Side-chain swaps in a minibinder against an RlpA-like protein

Target, an RlpA-like double-psi beta-barrel domain-containing protein from Suillineae (possibly a single domain of it): MYSLTTAFITLCAILPTTLATPTQPNGTVTTALERRITYTGEGTWYDNAITAGACGYQDSTSEATVAISTSLYGSGGYCDRYIQVTNTNTGQSATGLTRDECPFCDTYDLDMSPGLFEQLGTLSDGEIPISWQFI

Starting binder, 80 residues: QYYEYYNKYSHSIKIRIDRKMRENGIDPDSPEAQKLLEKIFEALAKDPNAKYFEVGGKIFSIADLDRESFIEALKLVKEQ

Modelled complex:
Amino acid sequence: MYSLTTAFITLCAILPTTLATPTQPNGTVTTALERRITYTGEGTWYDNAITAGACGYQDSTSEATVAISTSLYGSGGYCDRYIQVTNTNTGQSATGLTRDECPFCDTYDLDMSPGLFEQLGTLSDGEIPISWQFI
Amino acid sequence: QYYEYYNKYSHSIKIRIDRKMRENGIDPDSPEAQKLLEKIFEALAKDPNAKYFEVGGKIFSIADLDRESFIEALKLVKEQ
């Protein structure tokens, strides 16, 4: 966890560490560490275009946008962030842009615009298992 | 107002709450389950960022409903 050079020595059995600790909002370093963390959850879709999202944008349903949980949204620090989302049933992936808050989502769940969700499945799927990471 | 927020979220909230009910052995198609979902939508109609809803004077977390909370909330909605 400390020395970068020491960590590579035990490569053959190293699992991804529970390195969810040093998440200080520090530009480059925090962003790089953030990109290495993969989250898992459930993805749904909603009609994002009916009202402006919590980030203040009026996005269309065809734009690939996402609402994140209140616990991640916080005070808006995660607005305008790109994520890569994967449907873990199919392996399909797509890029989304964080633009809204989902107060009924579990921490790592996503509520997606139809345009994003349709890149990962069909709207009739309703809910899909996902993994995702900041990029 | 209410219909606007209902149309925005109705699919995603219903799917997630139905899933949570099934995971806890609760029939989401029962009349009590339908009334409970209506209480959640009433809270969201007042505040689209609501995290809590009220039934019978008791407050419940929308995101953190567990088996005991569901059973209690369903019991309270049954008593209208």

At the start, the binder's first helix lay across target Trp45, Tyr46, Ile50 and Phe104, among the target's acidic Asp100, Asp106, Asp109, Asp111 and Glu127. Nothing was measured; all structures and outcomes were computed predictions. A script chose each trial's swaps and applied them to the best binder so far, called the template.

Trial 1 was H11N/I13L/E72K. In helix 1, binder His11 had touched target Trp45 and Gly126, and Ile13 had rested on target Phe104; binder Glu72, in helix 3, had no steady contact. In a word, the prediction was better. Asn11 kept histidine's hydrogen bond to the target's Trp45 backbone, Leu13 stayed on Phe104, and binder Leu44 took over from Ala63 against that ring. The leucines may have fitted it better, though no swap was isolated. All three entered the template.

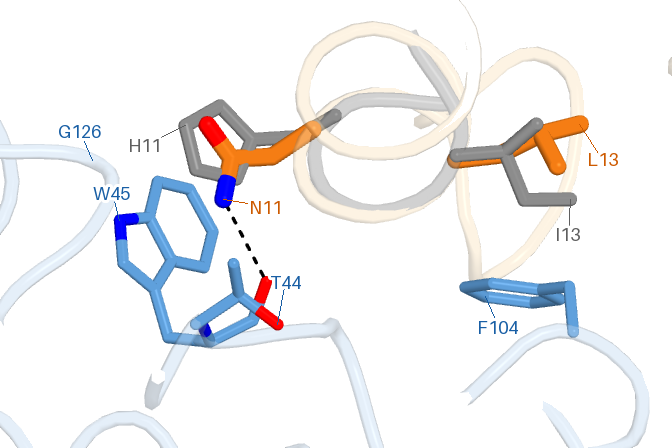
H11N/I13L near target Trp45 and Phe104, with old side chains gray, new ones orange and target residues blue. In every panel, a dashed line is a polar contact in that particular model; the discussion ignores those that don't recur across predictions.

Trial 2 was Y5L/L44R. Binder Tyr5 had no steady contact in this template, while Leu44, in helix 2, lay against target Phe104. The modelled interface was plausibly less stable, and the template stayed. Arg44 met target Pro103 instead, and binder Ser12 lost its packing with target Thr44. Charge may have suited this nonpolar patch poorly, but Y5L could also have mattered.

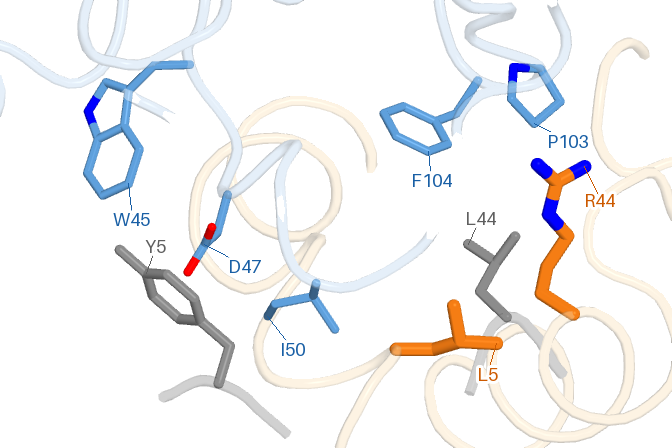
Y5L/L44R with target Ile50, Pro103 and Phe104.

Trial 3 was Y9T/P48T. Binder Tyr9, in helix 1, had nestled against target Tyr46 and Phe104, and the binder's loop Pro48 had grazed target Pro103. All told, the variant was predicted to bind far more weakly and was dropped. Thr9 only brushed target Tyr46, and binder Thr48 target Thr51. Threonine was probably too short to span the aromatic rings.

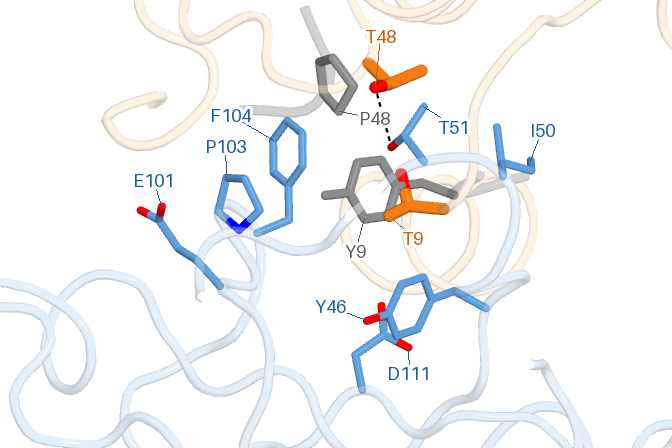
Y9T/P48T with target Tyr46, Thr51 and Phe104.

Trial 4, Y9H/L44W, changed binder Tyr9 and Leu44, both neighbours of target Phe104. My one-word summary of the prediction was worse, so neither swap was kept. Binder Trp44 covered target Pro103 and Phe104, but His9 hardly reached target Tyr46. The smaller, more polar ring apparently could not replace tyrosine's packing.

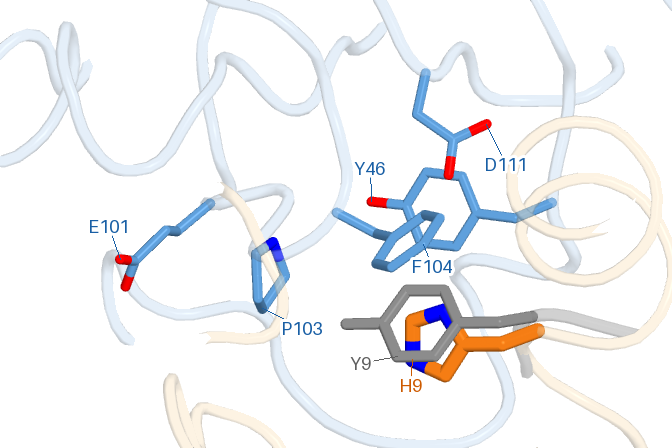
Y9H with target Tyr46 and Phe104.

Trial 5 was L44Y/P48L/A63Q. Binder Leu44 had leaned on target Phe104, and loop residues Pro48 and Ala63 had skimmed target Pro103. The computed interface was plausibly about as stable as before, so the template stood. Binder Tyr44 held Phe104, while the new loop residues remained marginal. Binder Glu4 gained target Thr51, but binder Lys51 and Ile62 lost their packing, so gains and losses may have cancelled.

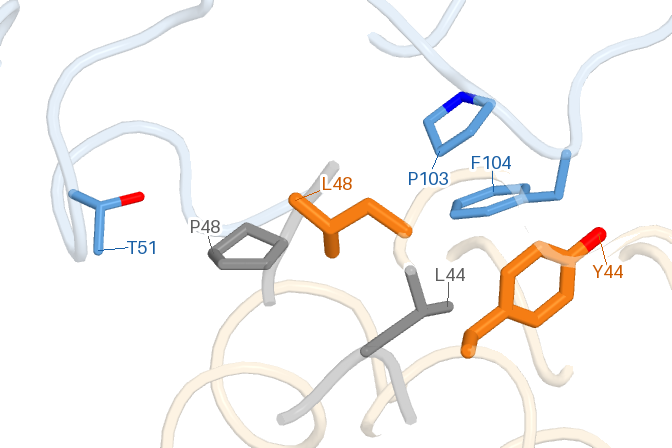
L44Y/P48L with target Thr51, Pro103 and Phe104.

Trial 6 was I15V/R16S, in helix 1. Binder Ile15 had touched target Gly126 and Glu127. Binder Arg16 had hydrogen-bonded to target Thr44 and the Glu42 and Leu110 backbones, paired with Asp109, and lain along Phe104 and Cys105. Overall, the variant was predicted to bind more strongly and became the template. Val15 settled against target Thr44 and Glu127, Ser16 kept only Phe104, and binder Lys20 gained a hydrogen bond to the Phe104 backbone. Smaller side chains may have let the helix seat better, outweighing arginine's lost bonds.

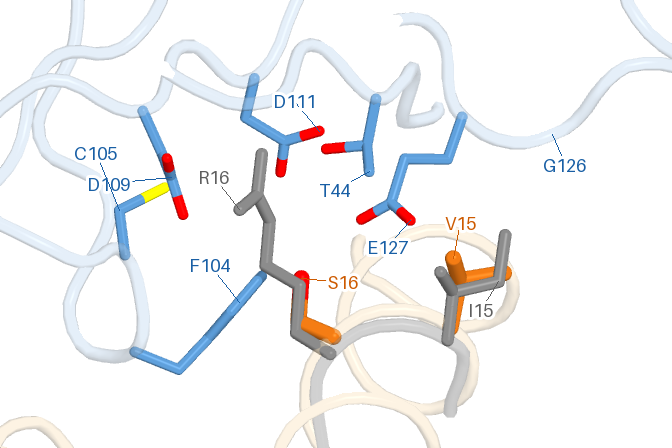
I15V/R16S with target Thr44, Phe104, Asp109 and Glu127.

Trial 7 was L13P/A63T. Binder Leu13 had pressed on target Phe104, and Ala63 now shared a backbone hydrogen bond with target Pro103. In short, the prediction was far worse, and the pair was discarded. The binder could not be placed reliably. Proline lacks a backbone amide hydrogen and probably disrupted helix 1, although A63T was not tested separately.

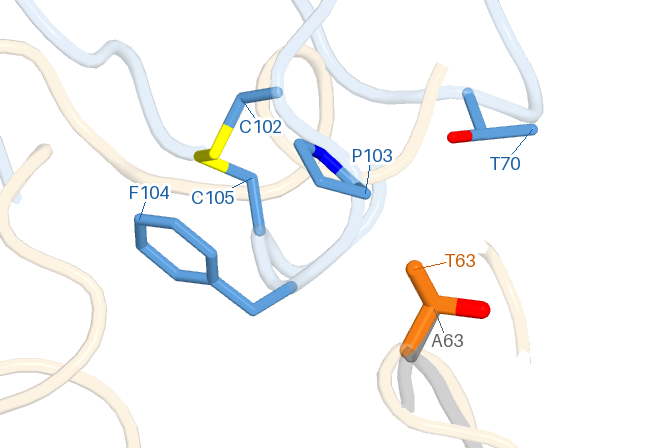
A63T, overlaid on the template's pose, with target Pro103 and Phe104.

Trial 8 was K8I/L13S/A63Y. Binder Lys8, in helix 1, had lain against target Tyr46 and Ile50, hydrogen-bonded to target Asp47 and Thr51, and formed a salt bridge with Asp100. Binder Leu13 and Ala63 had held target Phe104 and Pro103. The modelled interface was plausibly much less stable, and the template remained. No trustworthy pose emerged. Losing lysine's charge or leucine's nonpolar surface could each have contributed.

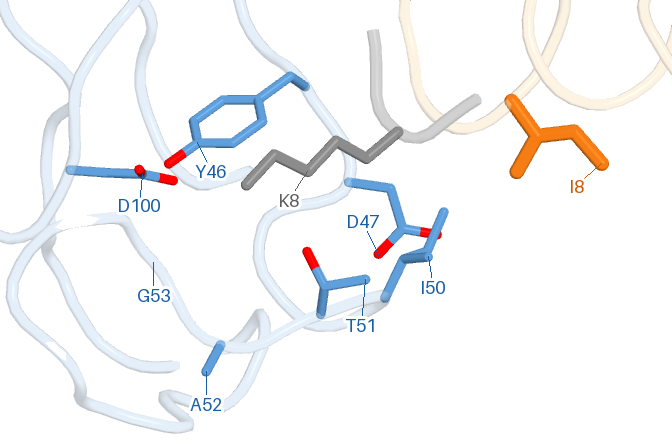
K8I, overlaid on the template's pose, with target Tyr46, Thr51 and Asp100.

Trial 9 was Y9M/S12T/A63M. Binder Tyr9 had contacted target Tyr46, Pro103 and Phe104; Ser12 had sat against target Thr44 and Phe104, hydrogen-bonded to Asp111; and binder Ala63 had bonded to the Pro103 backbone. On balance, predicted binding was far weaker, and nothing was kept. The pose was too uncertain to read. Methionine may have packed less well than the ring, or threonine's extra methyl may have crowded position 12.

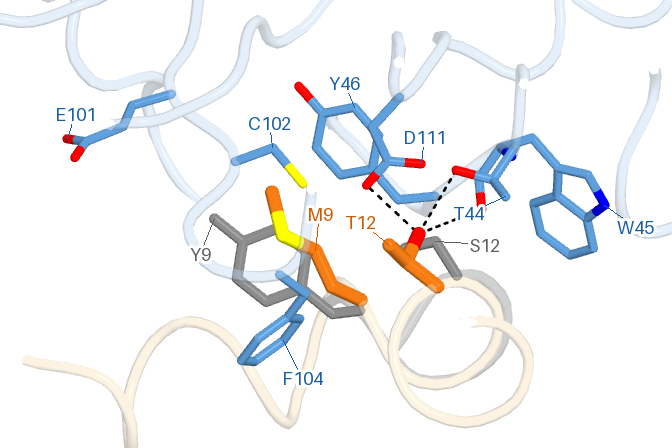
Y9M/S12T with target Thr44, Tyr46, Phe104 and Asp111.

Trial 10 was R19K/I62F. Binder Arg19, in helix 1, had touched target Glu42 and formed salt bridges with Asp106, Asp109 and Glu127; the binder's loop Ile62 had touched target Phe104. The word for this prediction was worse, and the template held. Lys19 retained target Glu42 and the Asp109 bridge, while Phe62 met target Pro103 and Phe104. Lysine's shorter reach or the bulkier loop residue might have been responsible; the pair did not separate them.

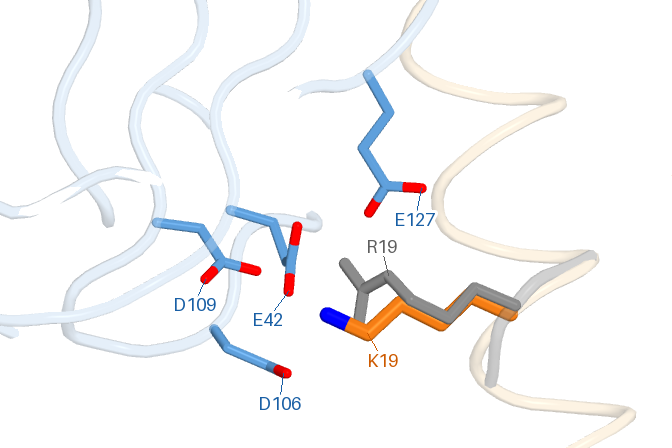
R19K with target Glu42, Asp106, Asp109 and Glu127.

Trial 11 was Y6I/A50I. Binder Tyr6, in helix 1, had no lasting target contact, and the binder's loop Ala50 had just reached target Pro103. The computed interface was plausibly less stable, so both swaps were dropped. The isoleucines left those contacts unchanged, which offered no explanation.

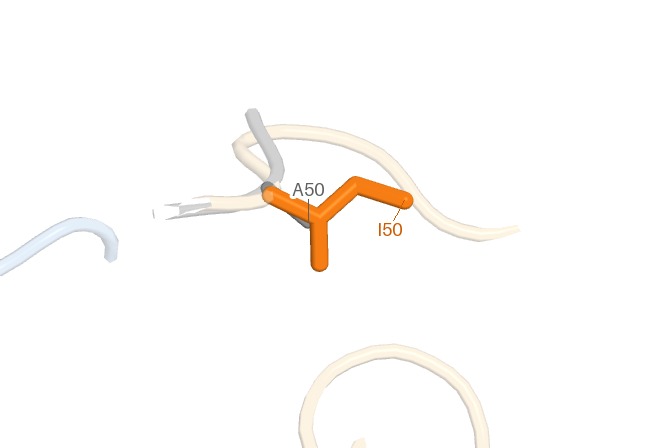
A50I, with no target residue close enough to draw.

Trial 12 was K8V/I62S. Binder Lys8 had engaged target Asp100 and the loop around Tyr46, and binder Ile62 had flanked target Phe104. All told, the variant was expected to bind far more weakly and was set aside. It had no dependable placement. Like isoleucine, valine could not supply lysine's salt bridge, a likely cost, though neither was tried alone.

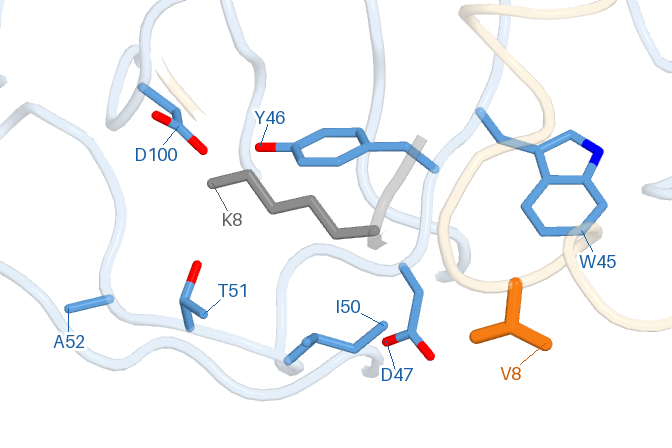
K8V, overlaid on the template's pose, with target Tyr46, Thr51 and Asp100.

Trial 13 was R19D/L44Q/A50S. Binder Arg19 had bridged the target's acidic patch, while binder Leu44 and, faintly, Ala50 had touched target Pro103. Summed up, the prediction was roughly neutral, and the template stayed. Asp19 sat near the like-charged target Glu127, and binder Gln44 and Ser50 made no steady contact. Binder Lys20 and Ile62 released target Phe104, while Glu4 gained target Thr51. The contacts did not explain this tolerance, which suggested that Arg19's salt bridges were dispensable and shifted suspicion in trial 10 toward I62F.

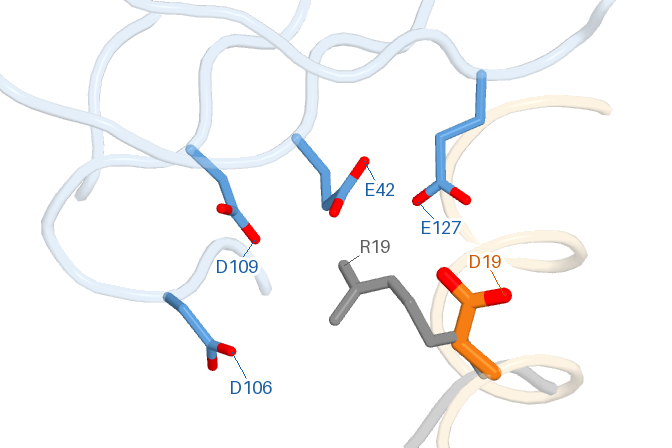
R19D with target Asp106, Asp109 and Glu127.

Trial 14 was Y6I/L13I/I62M. Binder Leu13 and Ile62 had bordered target Phe104; binder Tyr6 had no steady partner. The predicted interface was plausibly far less stable, and the swaps were rejected. Ile13 and Met62 still met Phe104 and binder Val15 gained target Gly126, but binder Ser16 lost Phe104 and Arg19 its bridge to target Asp106. The helix may have shifted. Y6I had now featured in two setbacks, hinting at a role within the binder's fold.

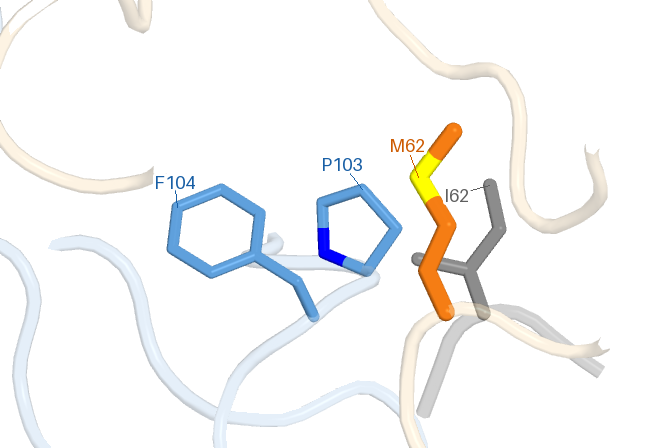
I62M with target Pro103 and Phe104.

Trial 15 was S10G/S69A. Neither binder serine, in helices 1 and 3 respectively, had touched the target consistently. In a word, the prediction was better, and this became the template. Gly10 and Ala69 made no steady contact either, so any benefit was presumably indirect.

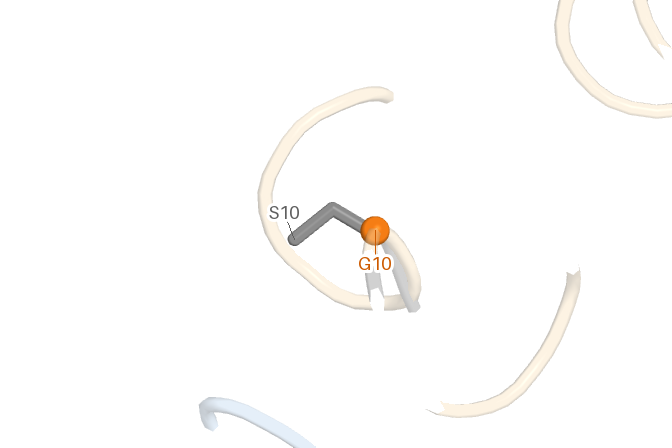
S10G, with no target residue near enough to show.

Trial 16 was Y5F/F70Y. Binder Tyr5 now rested on target Thr51, while binder Phe70, in helix 3, had no steady contact. Altogether, predicted binding was far weaker, and the template was retained. Phe5 lost target Thr51, binder Arg19 lost its bridge to target Asp106, and Glu4 picked up target Ile50. Tyr5's hydroxyl may have helped seat the helix, or the new hydroxyl at binder position 70 may have disturbed the fold.

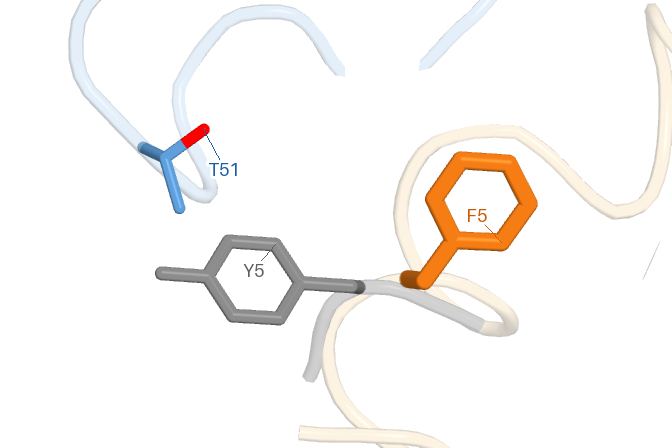
Y5F with target Thr51.

The best design came from trial 15, carried S10G/H11N/I13L/I15V/R16S/S69A/E72K, and was predicted to be far better than the start, with a confidently modelled interface.

Final binder: QYYEYYNKYGNSLKVSIDRKMRENGIDPDSPEAQKLLEKIFEALAKDPNAKYFEVGGKIFSIADLDREAFIKALKLVKEQ

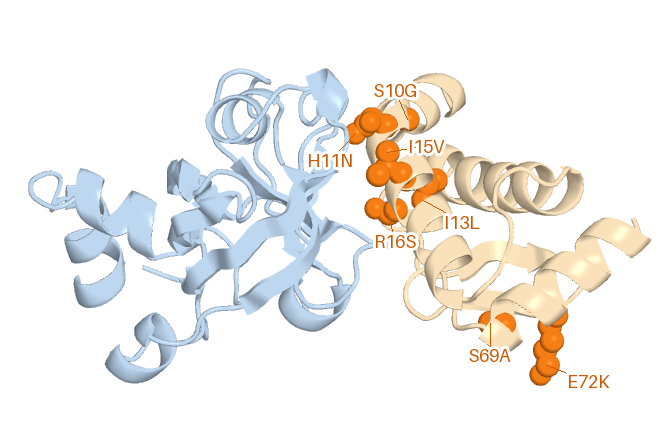
The whole final complex, target pale blue and binder pale orange, with side chains that differ from the start as orange spheres.

The predictions favored a helix with lysine at binder position 8, reaching target Asp100, and tyrosine at 9, spanning target Tyr46 and Phe104. Around Phe104 they favored binder Leu13 and Ile62 with small serines at 12 and 16, Ser12 also bonding to target Asp111. Binder Asn11 met the target's Trp45 backbone, Val15 fitted against target Thr44, and binder Lys20 and Lys51 paired with target Asp106 and Glu101. Binder positions 19 and 44 tolerated some changes. Since swaps always came in groups, the cautions remained inferences: the predictions disfavored branched nonpolar residues at binder position 8, proline within the contact helix, phenylalanine, methionine or serine at 62, and replacing the tyrosines at 5, 6 or 9.